# Reading a minibinder's interface with a putative transcriptional regulator

The surface covered by the binder was mostly helical, with hydrophobic side chains bordered by polar groups and a short loop. It belonged to a putative transcriptional regulator from Fructilactobacillus fructivorans, and a 63-residue minibinder laid two helices across it.

Target sequence: MENENDHDVADLNGRLGKIIEKNNISVGIGDISKCSGIPQSKIRYWEQRGYISSLPVQKNQNKRYSIHTLITVLLIKSYLESGFTLVTAVKKAERHEKISQVFKKLILDRVKYVKTRDGNYCINMGALSDDPSKSVVIQIIDGDTKIKLMDTKKTLPN

Starting binder: MSDIDFDDIIELLKKGIIEVDGIIKVFKAMIERGDSNTEELEKAIALLKELKATLEEMKEKLQ

Computed backbone of the complex, before any changes:
Amino acid sequence: MENENDHDVADLNGRLGKIIEKNNISVGIGDISKCSGIPQSKIRYWEQRGYISSLPVQKNQNKRYSIHTLITVLLIKSYLESGFTLVTAVKKAERHEKISQVFKKLILDRVKYVKTRDGNYCINMGALSDDPSKSVVIQIIDGDTKIKLMDTKKTLPN
Amino acid sequence: MSDIDFDDIIELLKKGIIEVDGIIKVFKAMIERGDSNTEELEKAIALLKELKATLEEMKEKLQ
């Protein structure tokens, strides 16, 4: 891939994910509580209700939580601060996470490459499912975004 | 399932910034108390700050 932008959000997120996974980074209930301002007893209650989950641990080990669980707690807190009930806040956190995964999948599956030519941008979204001879290309020219169909053979990377 | 519009996209960006800020705070606390992986946590914080700046820029452009 000829994308040379260091500010690509998907690249930043991927590099972050690799650091977390490679180092088995997890957090304790105290970390979540201090960060979120949610008392530990409420965090335990949310886990009991199935709104969040801890990581598998050996029998006599303290519970650990994923970074994803920290995110879920922060989302629930944010919706509670907006005035929603706990049950509604949990549902809204779930919806946010699902919508976020849909956009992540869209970018990973469809954004094949981004090219810059003469100060303009060309984003290849890949071939049509029902007519692979044509590809969807997004062009950003002077800040104007256009969606075009182009012959797939002509959209190959330089 | 409800429609998604610009307000939903702005909401996604706002929540993303809150999430990134929360992770930064936790990683800083882990470094301060001397948890293992200090060097890797510092790398992660640098990436998170870059991501936060990008999310804030995107949110400002849509408002």

All structures and binding effects here were computed, not measured, and may be mistaken. Every substitution was made in the binder, on the running best, which began as the starting design.

## 1. Positions 2 and 27

The first variant changed serine 2 to glutamine and phenylalanine 27 to valine. Ser2, in the N-terminal loop, had no stable contact, while Phe27, in the first helix, packed against target Ile20, Ile25 and Ile67.

The pair was predicted to weaken binding greatly, and no reliable binding arrangement emerged. Valine may have been too small for that hydrophobic patch, although neither substitution was tested alone.

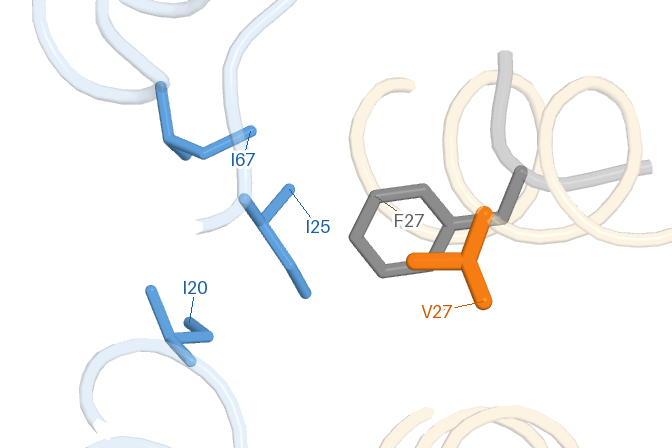
Phenylalanine 27 to valine beside target Ile20, Ile25 and Ile67, with the old side chain gray, the new one orange and target residues blue. These views use one predicted model apiece and draw its polar contacts as dashes; only those that persist from model to model count as bonds in the text.

## 2. Positions 25 and 40

Next came lysine 25 to arginine and glutamate 40 to alanine. Lys25 grazed target Cys35, and Glu40, in the second helix, rested on target Asn23.

Predicted binding was essentially unchanged, so neither was kept. Arg25 hydrogen-bonded to the Cys35 backbone, Ala40 still met Asn23, and binder Asp35 gained a salt bridge to target Arg64. Asp35 also approached the like charge of target Asp31, perhaps offsetting the gains.

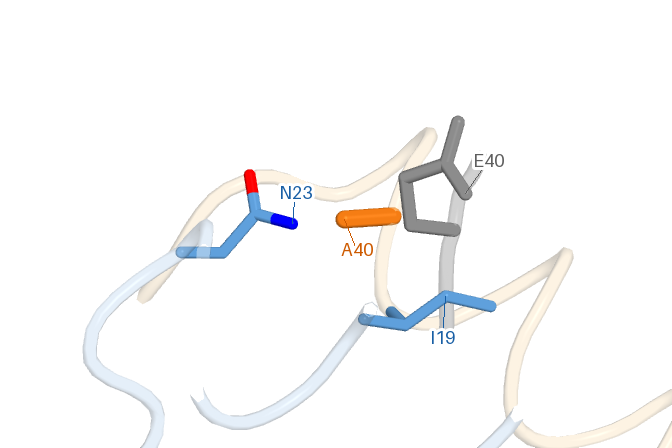
Glutamate 40 to alanine, with target Ile19 and Asn23.

## 3. Positions 11 and 51

This variant combined glutamate 11 to valine with leucine 51 to isoleucine. Glu11 brushed target Tyr79, and Leu51 lay against target Val9.

It was expected to bind about as well as the running best and was set aside. Val11 made no lasting contact, while Ile51 packed on target Leu12, apparently trading one hydrophobic partner for another.

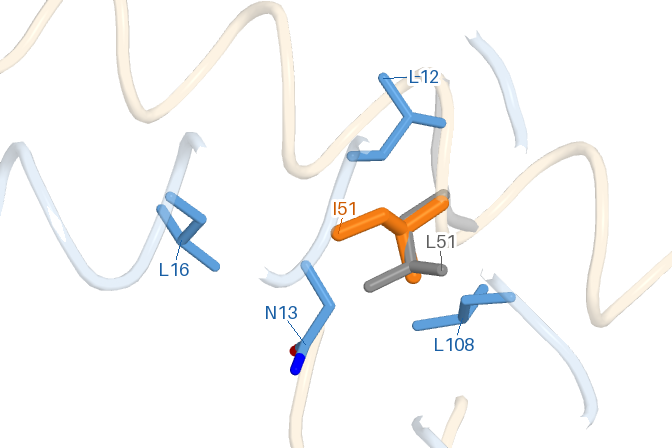
Leucine 51 to isoleucine, with the old binder overlaid on the new pose, near target Leu12, Asn13, Leu16 and Leu108.

## 4. Position 30

A single substitution took methionine 30 to glutamine. In the first helix, Met30 only skimmed target Ile25, Ser26 and Val27.

The change was predicted to strengthen binding and entered the running best. Gln30 hydrogen-bonded to the target's Ser26 backbone and to Asp31. An amide can donate hydrogen bonds where methionine cannot, which probably suited this polar rim. Elsewhere, binder Glu11 and Glu50 gained hydrogen bonds to target Tyr79 and His7.

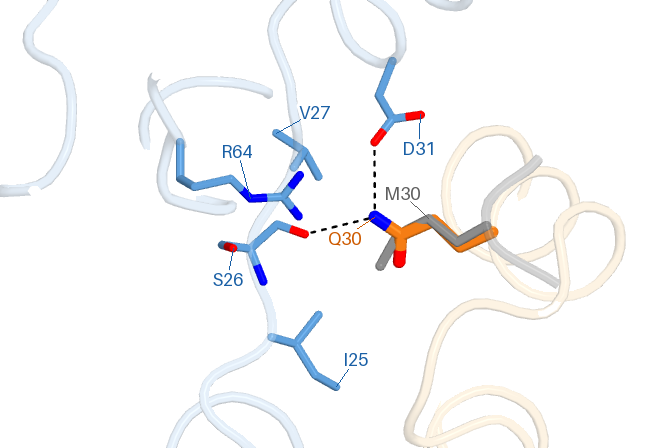
Methionine 30 to glutamine, with target Ile25, Ser26, Val27, Asp31 and Arg64.

## 5. Positions 8, 12 and 61

Here the substitutions were aspartate 8 to glycine, leucine 12 to phenylalanine and lysine 61 to alanine. On the target, Asp8 formed a salt bridge with Arg95 and touched Ile99, Leu12 contacted Ile99, Ser100 and Phe103, and Lys61 leaned on Tyr121.

The variant was expected to be a stronger binder, and all three were carried forward. Gly8 and Ala61 had no consistent contacts, but Phe12 extended its reach to target His96. Binder Phe6 settled on target Ile99 and Phe103, and binder Asp5 paired with target Lys92, while the Glu11 and Glu50 hydrogen bonds disappeared. Broader aromatic packing may explain the gain, though no substitution can be credited individually.

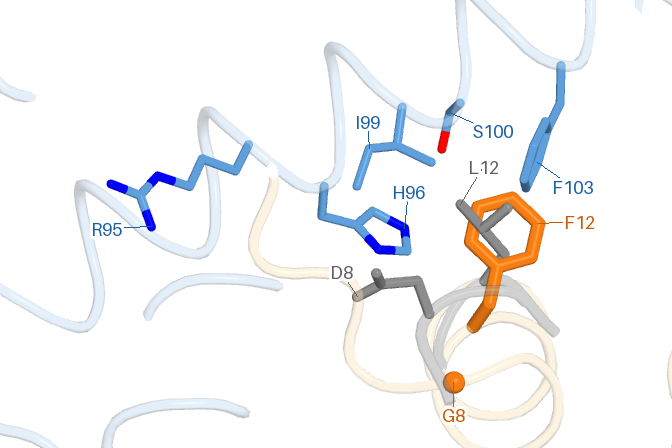
Leucine 12 to phenylalanine and aspartate 8 to glycine, with target Arg95, His96, Ile99, Ser100 and Phe103.

## 6. Positions 6, 19 and 33

Phenylalanine 6 to lysine accompanied glutamate 19 to leucine and arginine 33 to leucine. Phe6 covered target Ile99 and Phe103. Glu19 packed on target Ile71 and Leu75 and hydrogen-bonded to His96, while Arg33 formed a salt bridge with target Asp31.

Together they were predicted to diminish binding sharply and were dropped. Lys6 and Leu33 held no partners, and Leu19 packed on target Ile71, Leu74 and Leu75 without the hydrogen bond. Losing both aromatic packing and a charge pair plausibly contributed.

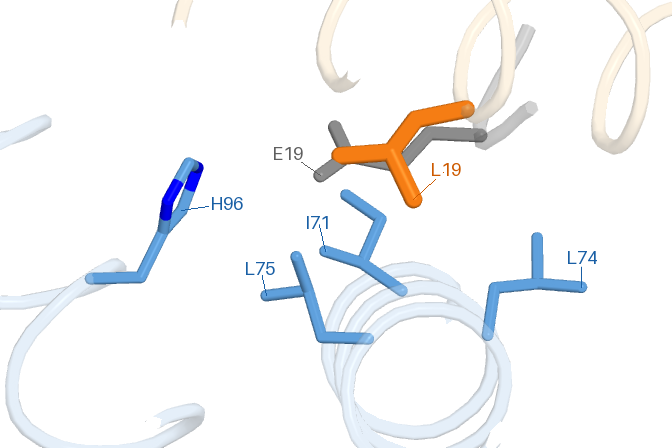
Glutamate 19 to leucine, with target Ile71, Leu74, Leu75 and His96.

## 7. Position 54

The next substitution was threonine 54 to glycine, at a second-helix position touching target Val9.

It made little difference to predicted binding and was not retained. Gly54 lost the contact, suggesting that it had contributed little.

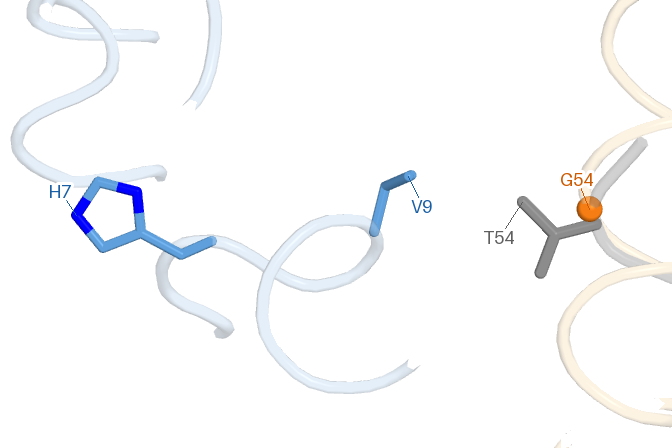
Threonine 54 to glycine, with target His7 and Val9.

## 8. Positions 40 and 58

Glutamate 40 to leucine was paired with methionine 58 to isoleucine. Glu40 contacted target Asn23, whereas Met58 had no regular partner.

This variant was expected to be a much weaker binder and was discarded. Leu40 reached target Ile19, Asn23 and Ile25, and Ile58 grazed target Val9. However, binder Leu41 lost Ile25 and binder Glu19 lost its hydrogen bond. Leu40 may have displaced its neighbor, but the cause remained uncertain.

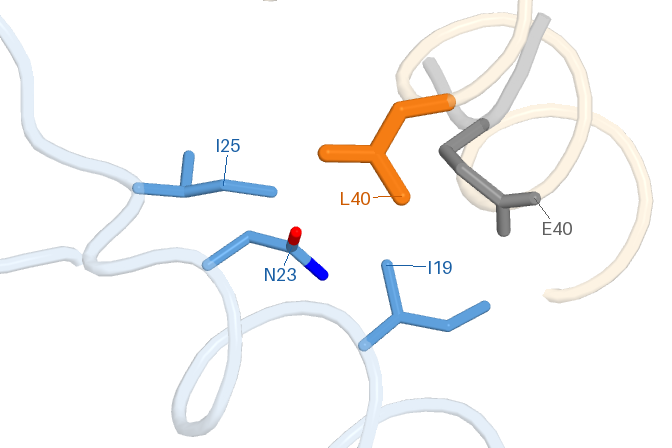
Glutamate 40 to leucine, with target Ile19, Asn23 and Ile25.

## 9. Positions 5 and 44

This variant changed aspartate 5 to isoleucine and alanine 44 to serine. Asp5 formed the salt bridge with target Lys92, and Ala44 lightly touched target Leu16 and Ile19.

A large weakening of binding was predicted, and the running best stood. Ile5 found no partner, and binder Ile4 and Phe6 lost their packing around target Ile99. Ser44 brought a hydroxyl near target Leu16, Ile19 and Ile25. Either a loosened N-terminal loop or polarity in a hydrophobic pocket could have been responsible.

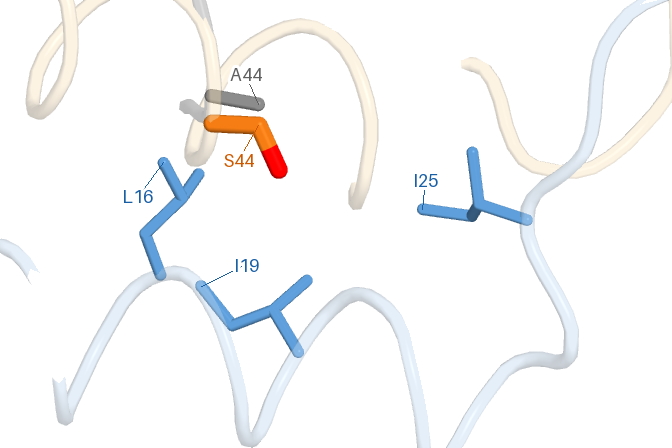
Alanine 44 to serine, with target Leu16, Ile19 and Ile25.

## 10. Position 15

Lysine 15 to serine was tested alone. From the first helix, Lys15 lay along target Leu75, Ser78, Tyr79 and His96 and hydrogen-bonded to Ser78.

The substitution was predicted to diminish binding severely and was rejected. Ser15 only brushed Leu75 and His96, and binder Phe12 moved from His96 toward target Lys104 and Ile107. Lysine offers a long nonpolar stem with a hydrogen-bonding tip, and serine was probably too short to replace either here.

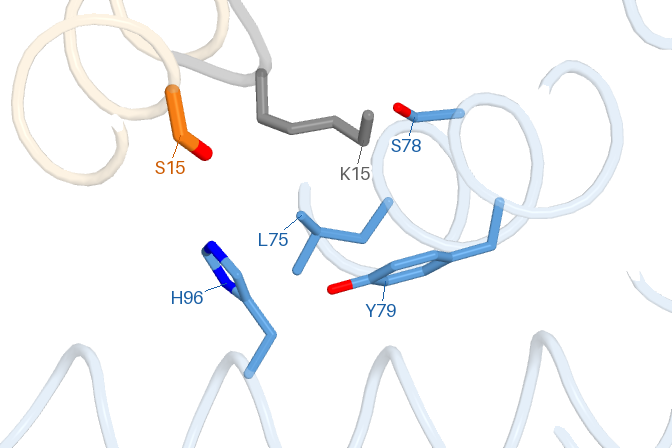
Lysine 15 to serine, with target Leu75, Ser78, Tyr79 and His96.

## 11. Positions 5, 37 and 47

Aspartate 5 to alanine joined asparagine 37 to glutamine and leucine 47 to aspartate. Asp5 paired with target Lys92, Asn37 touched target Asn23 from the loop between the helices, and Leu47 packed on target Arg15 and Leu16.

The result was expected to be a far weaker binder and was not kept. Ala5 and Gln37 made only glancing contacts. Asp47 touched target Leu12 and formed a salt bridge with Arg15, but the binder shifted, pulling its Val26 off target Asp31 and Cys35. The new charge pair apparently could not compensate for the disturbed packing.

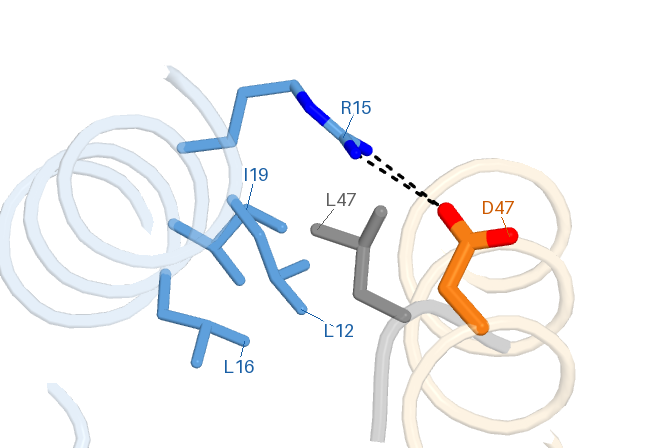
Leucine 47 to aspartate, with target Leu12, Arg15, Leu16 and Ile19.

## 12. Positions 19, 26 and 30

The first helix received glutamate 19 to leucine, valine 26 to isoleucine and glutamine 30 to glutamate. On the target, Glu19 contacted Ile71, Leu75 and His96, Val26 nestled among Val27, Asp31, Cys35 and Leu70, and Gln30 hydrogen-bonded to Ser26 and Asp31.

These were predicted to weaken binding drastically, left no dependable pose and were abandoned. Glu30 would place a negative charge beside Asp31, and Ile26 might crowd its pocket, but neither explanation was isolated.

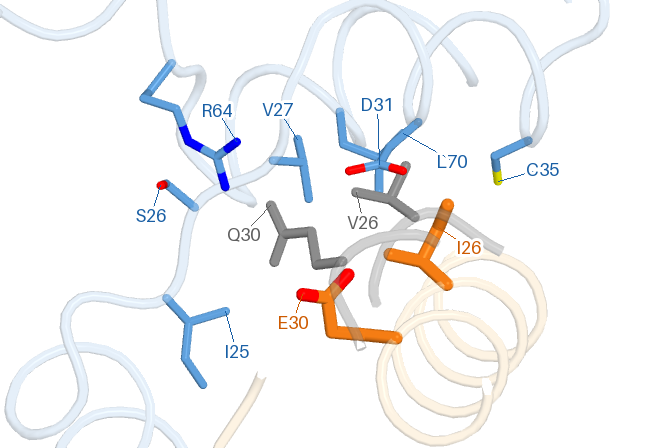
Valine 26 to isoleucine and glutamine 30 to glutamate, with target Ile25, Ser26, Val27, Asp31, Cys35, Arg64 and Leu70.

## 13. Positions 37, 44 and 47

This variant carried asparagine 37 to glycine, alanine 44 to phenylalanine and leucine 47 to tyrosine. Asn37 met target Asn23, Ala44 skimmed target Leu16 and Ile19, and Leu47 rested on target Arg15 and Leu16.

Expected to be a much weaker binder, it was also left behind. Its placement on the target was uncertain, possibly because the aromatic rings needed more room than this face offered.

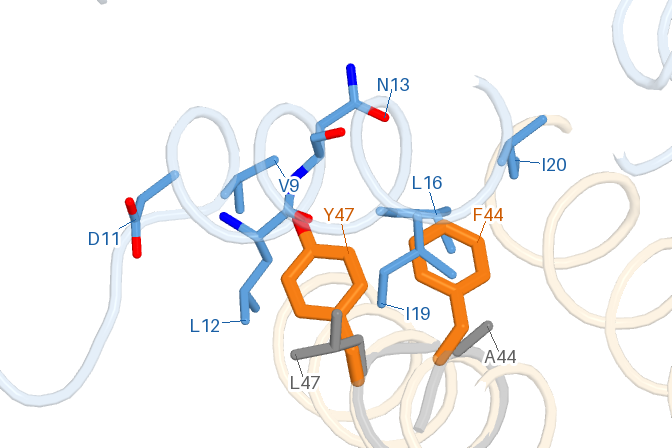
Leucine 47 to tyrosine and alanine 44 to phenylalanine, overlaid on the earlier design's pose, with target Val9, Asp11, Leu12, Asn13, Leu16, Ile19 and Ile20.

## 14. Positions 18 and 51

Isoleucine 18 to leucine came with leucine 51 to lysine. Both old residues made only light contact, Ile18 with target Leu74 and Ser78, and Leu51 with target Val9 and Leu12.

The pair was predicted to boost binding, giving a new running best. Leu18 kept the same faint contacts, Lys51 grazed target Asn13, and binder Asp5 lost its salt bridge. These contacts did not explain the improvement.

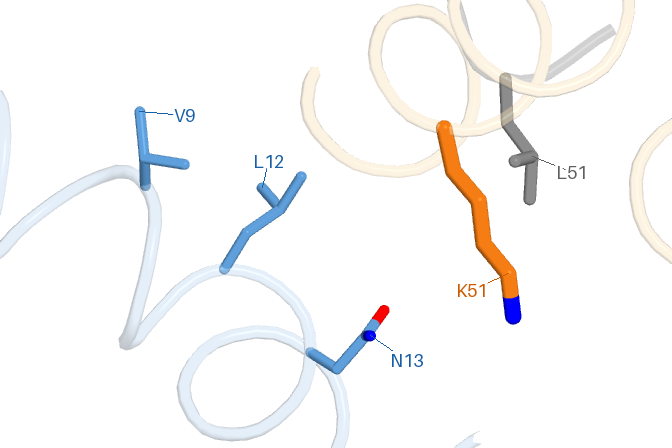
Leucine 51 to lysine, with target Val9, Leu12 and Asn13.

## 15. Positions 41 and 62

Leucine 41 to asparagine and leucine 62 to asparagine both altered the second helix. Leu41 packed on target Ile25, while Leu62 brushed target Ile140.

Binding was predicted to weaken substantially, so both leucines stayed. Asn41 scarcely reached Ile25, Asn62 had no stable partner, and binder Gln30 lost its hydrogen bond to target Asp31, although Asp5 regained its salt bridge. A polar amide probably made a poor cover for Ile25, but Asn62 may have contributed.

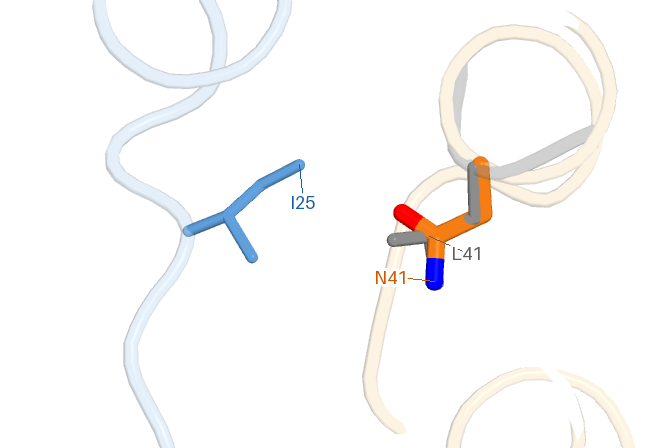
Leucine 41 to asparagine, with target Ile25.

## 16. Position 19

Glutamate 19 to valine replaced the residue that packed on target Ile71 and Leu75 and hydrogen-bonded to His96.

Predicted binding hardly moved, and glutamate was retained. Valine preserved the packing without the hydrogen bond, and binder Asp5 again paired with target Lys92. That hydrogen bond therefore seemed dispensable, and its loss alone was unlikely to explain variants 6, 8 or 12.

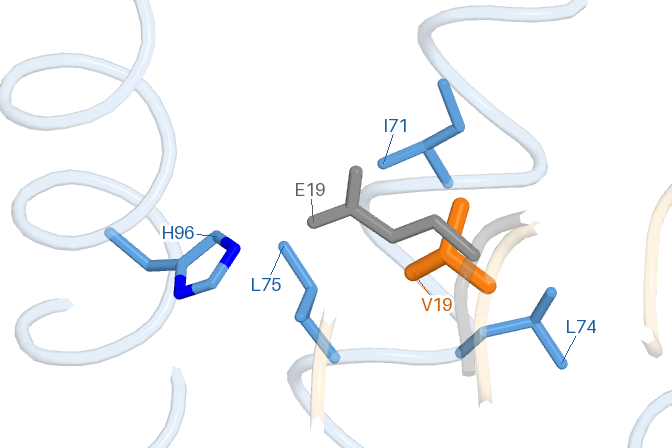
Glutamate 19 to valine, with target Ile71, Leu74, Leu75 and His96.

## What the predictions favored

The best design was variant 14, which also carried the substitutions from variants 4 and 5. It had a confidently modelled interface and was expected to be a far stronger binder than the starting design.

Final binder: MSDIDFDGIIEFLKKGILEVDGIIKVFKAQIERGDSNTEELEKAIALLKEKKATLEEMKEALQ

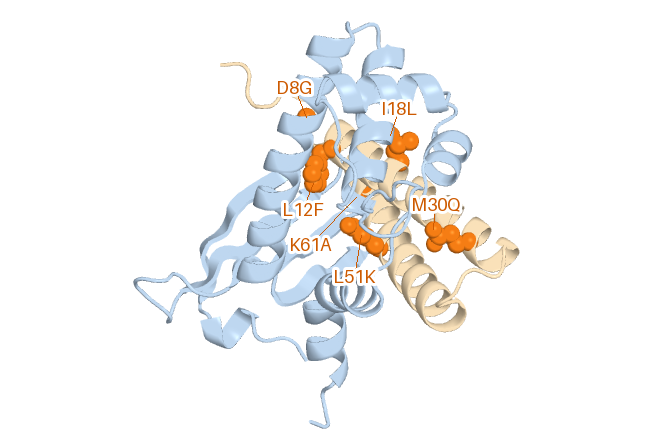
The final complex, with the target pale blue, the binder pale orange and side chains that differ from the start shown as orange spheres.

On the first helix, the predictions favored the long Lys15 reaching target Ser78 and an amide at position 30 facing target Ser26 and Asp31, the two preferences supported by single substitutions. The best design also placed aromatic Phe12 by target Phe103, compact Val26 by target Leu70, bulky Phe27 on target Ile25 and Ile67, and positive Arg33 beside Asp31. Position 19 accepted glutamate or valine against target Ile71 and Leu75.

On the second helix, the predictions favored leucines at 41 and 47, covering target Ile25 and Leu16, with a small alanine at 44. They argued against shortening Lys15 to serine and, less certainly because the substitutions came in groups, against shrinking Phe27, putting an acid at 30, adding aromatic bulk at 44 and 47, or making the hydrophobic contacts at 41 and 47 polar.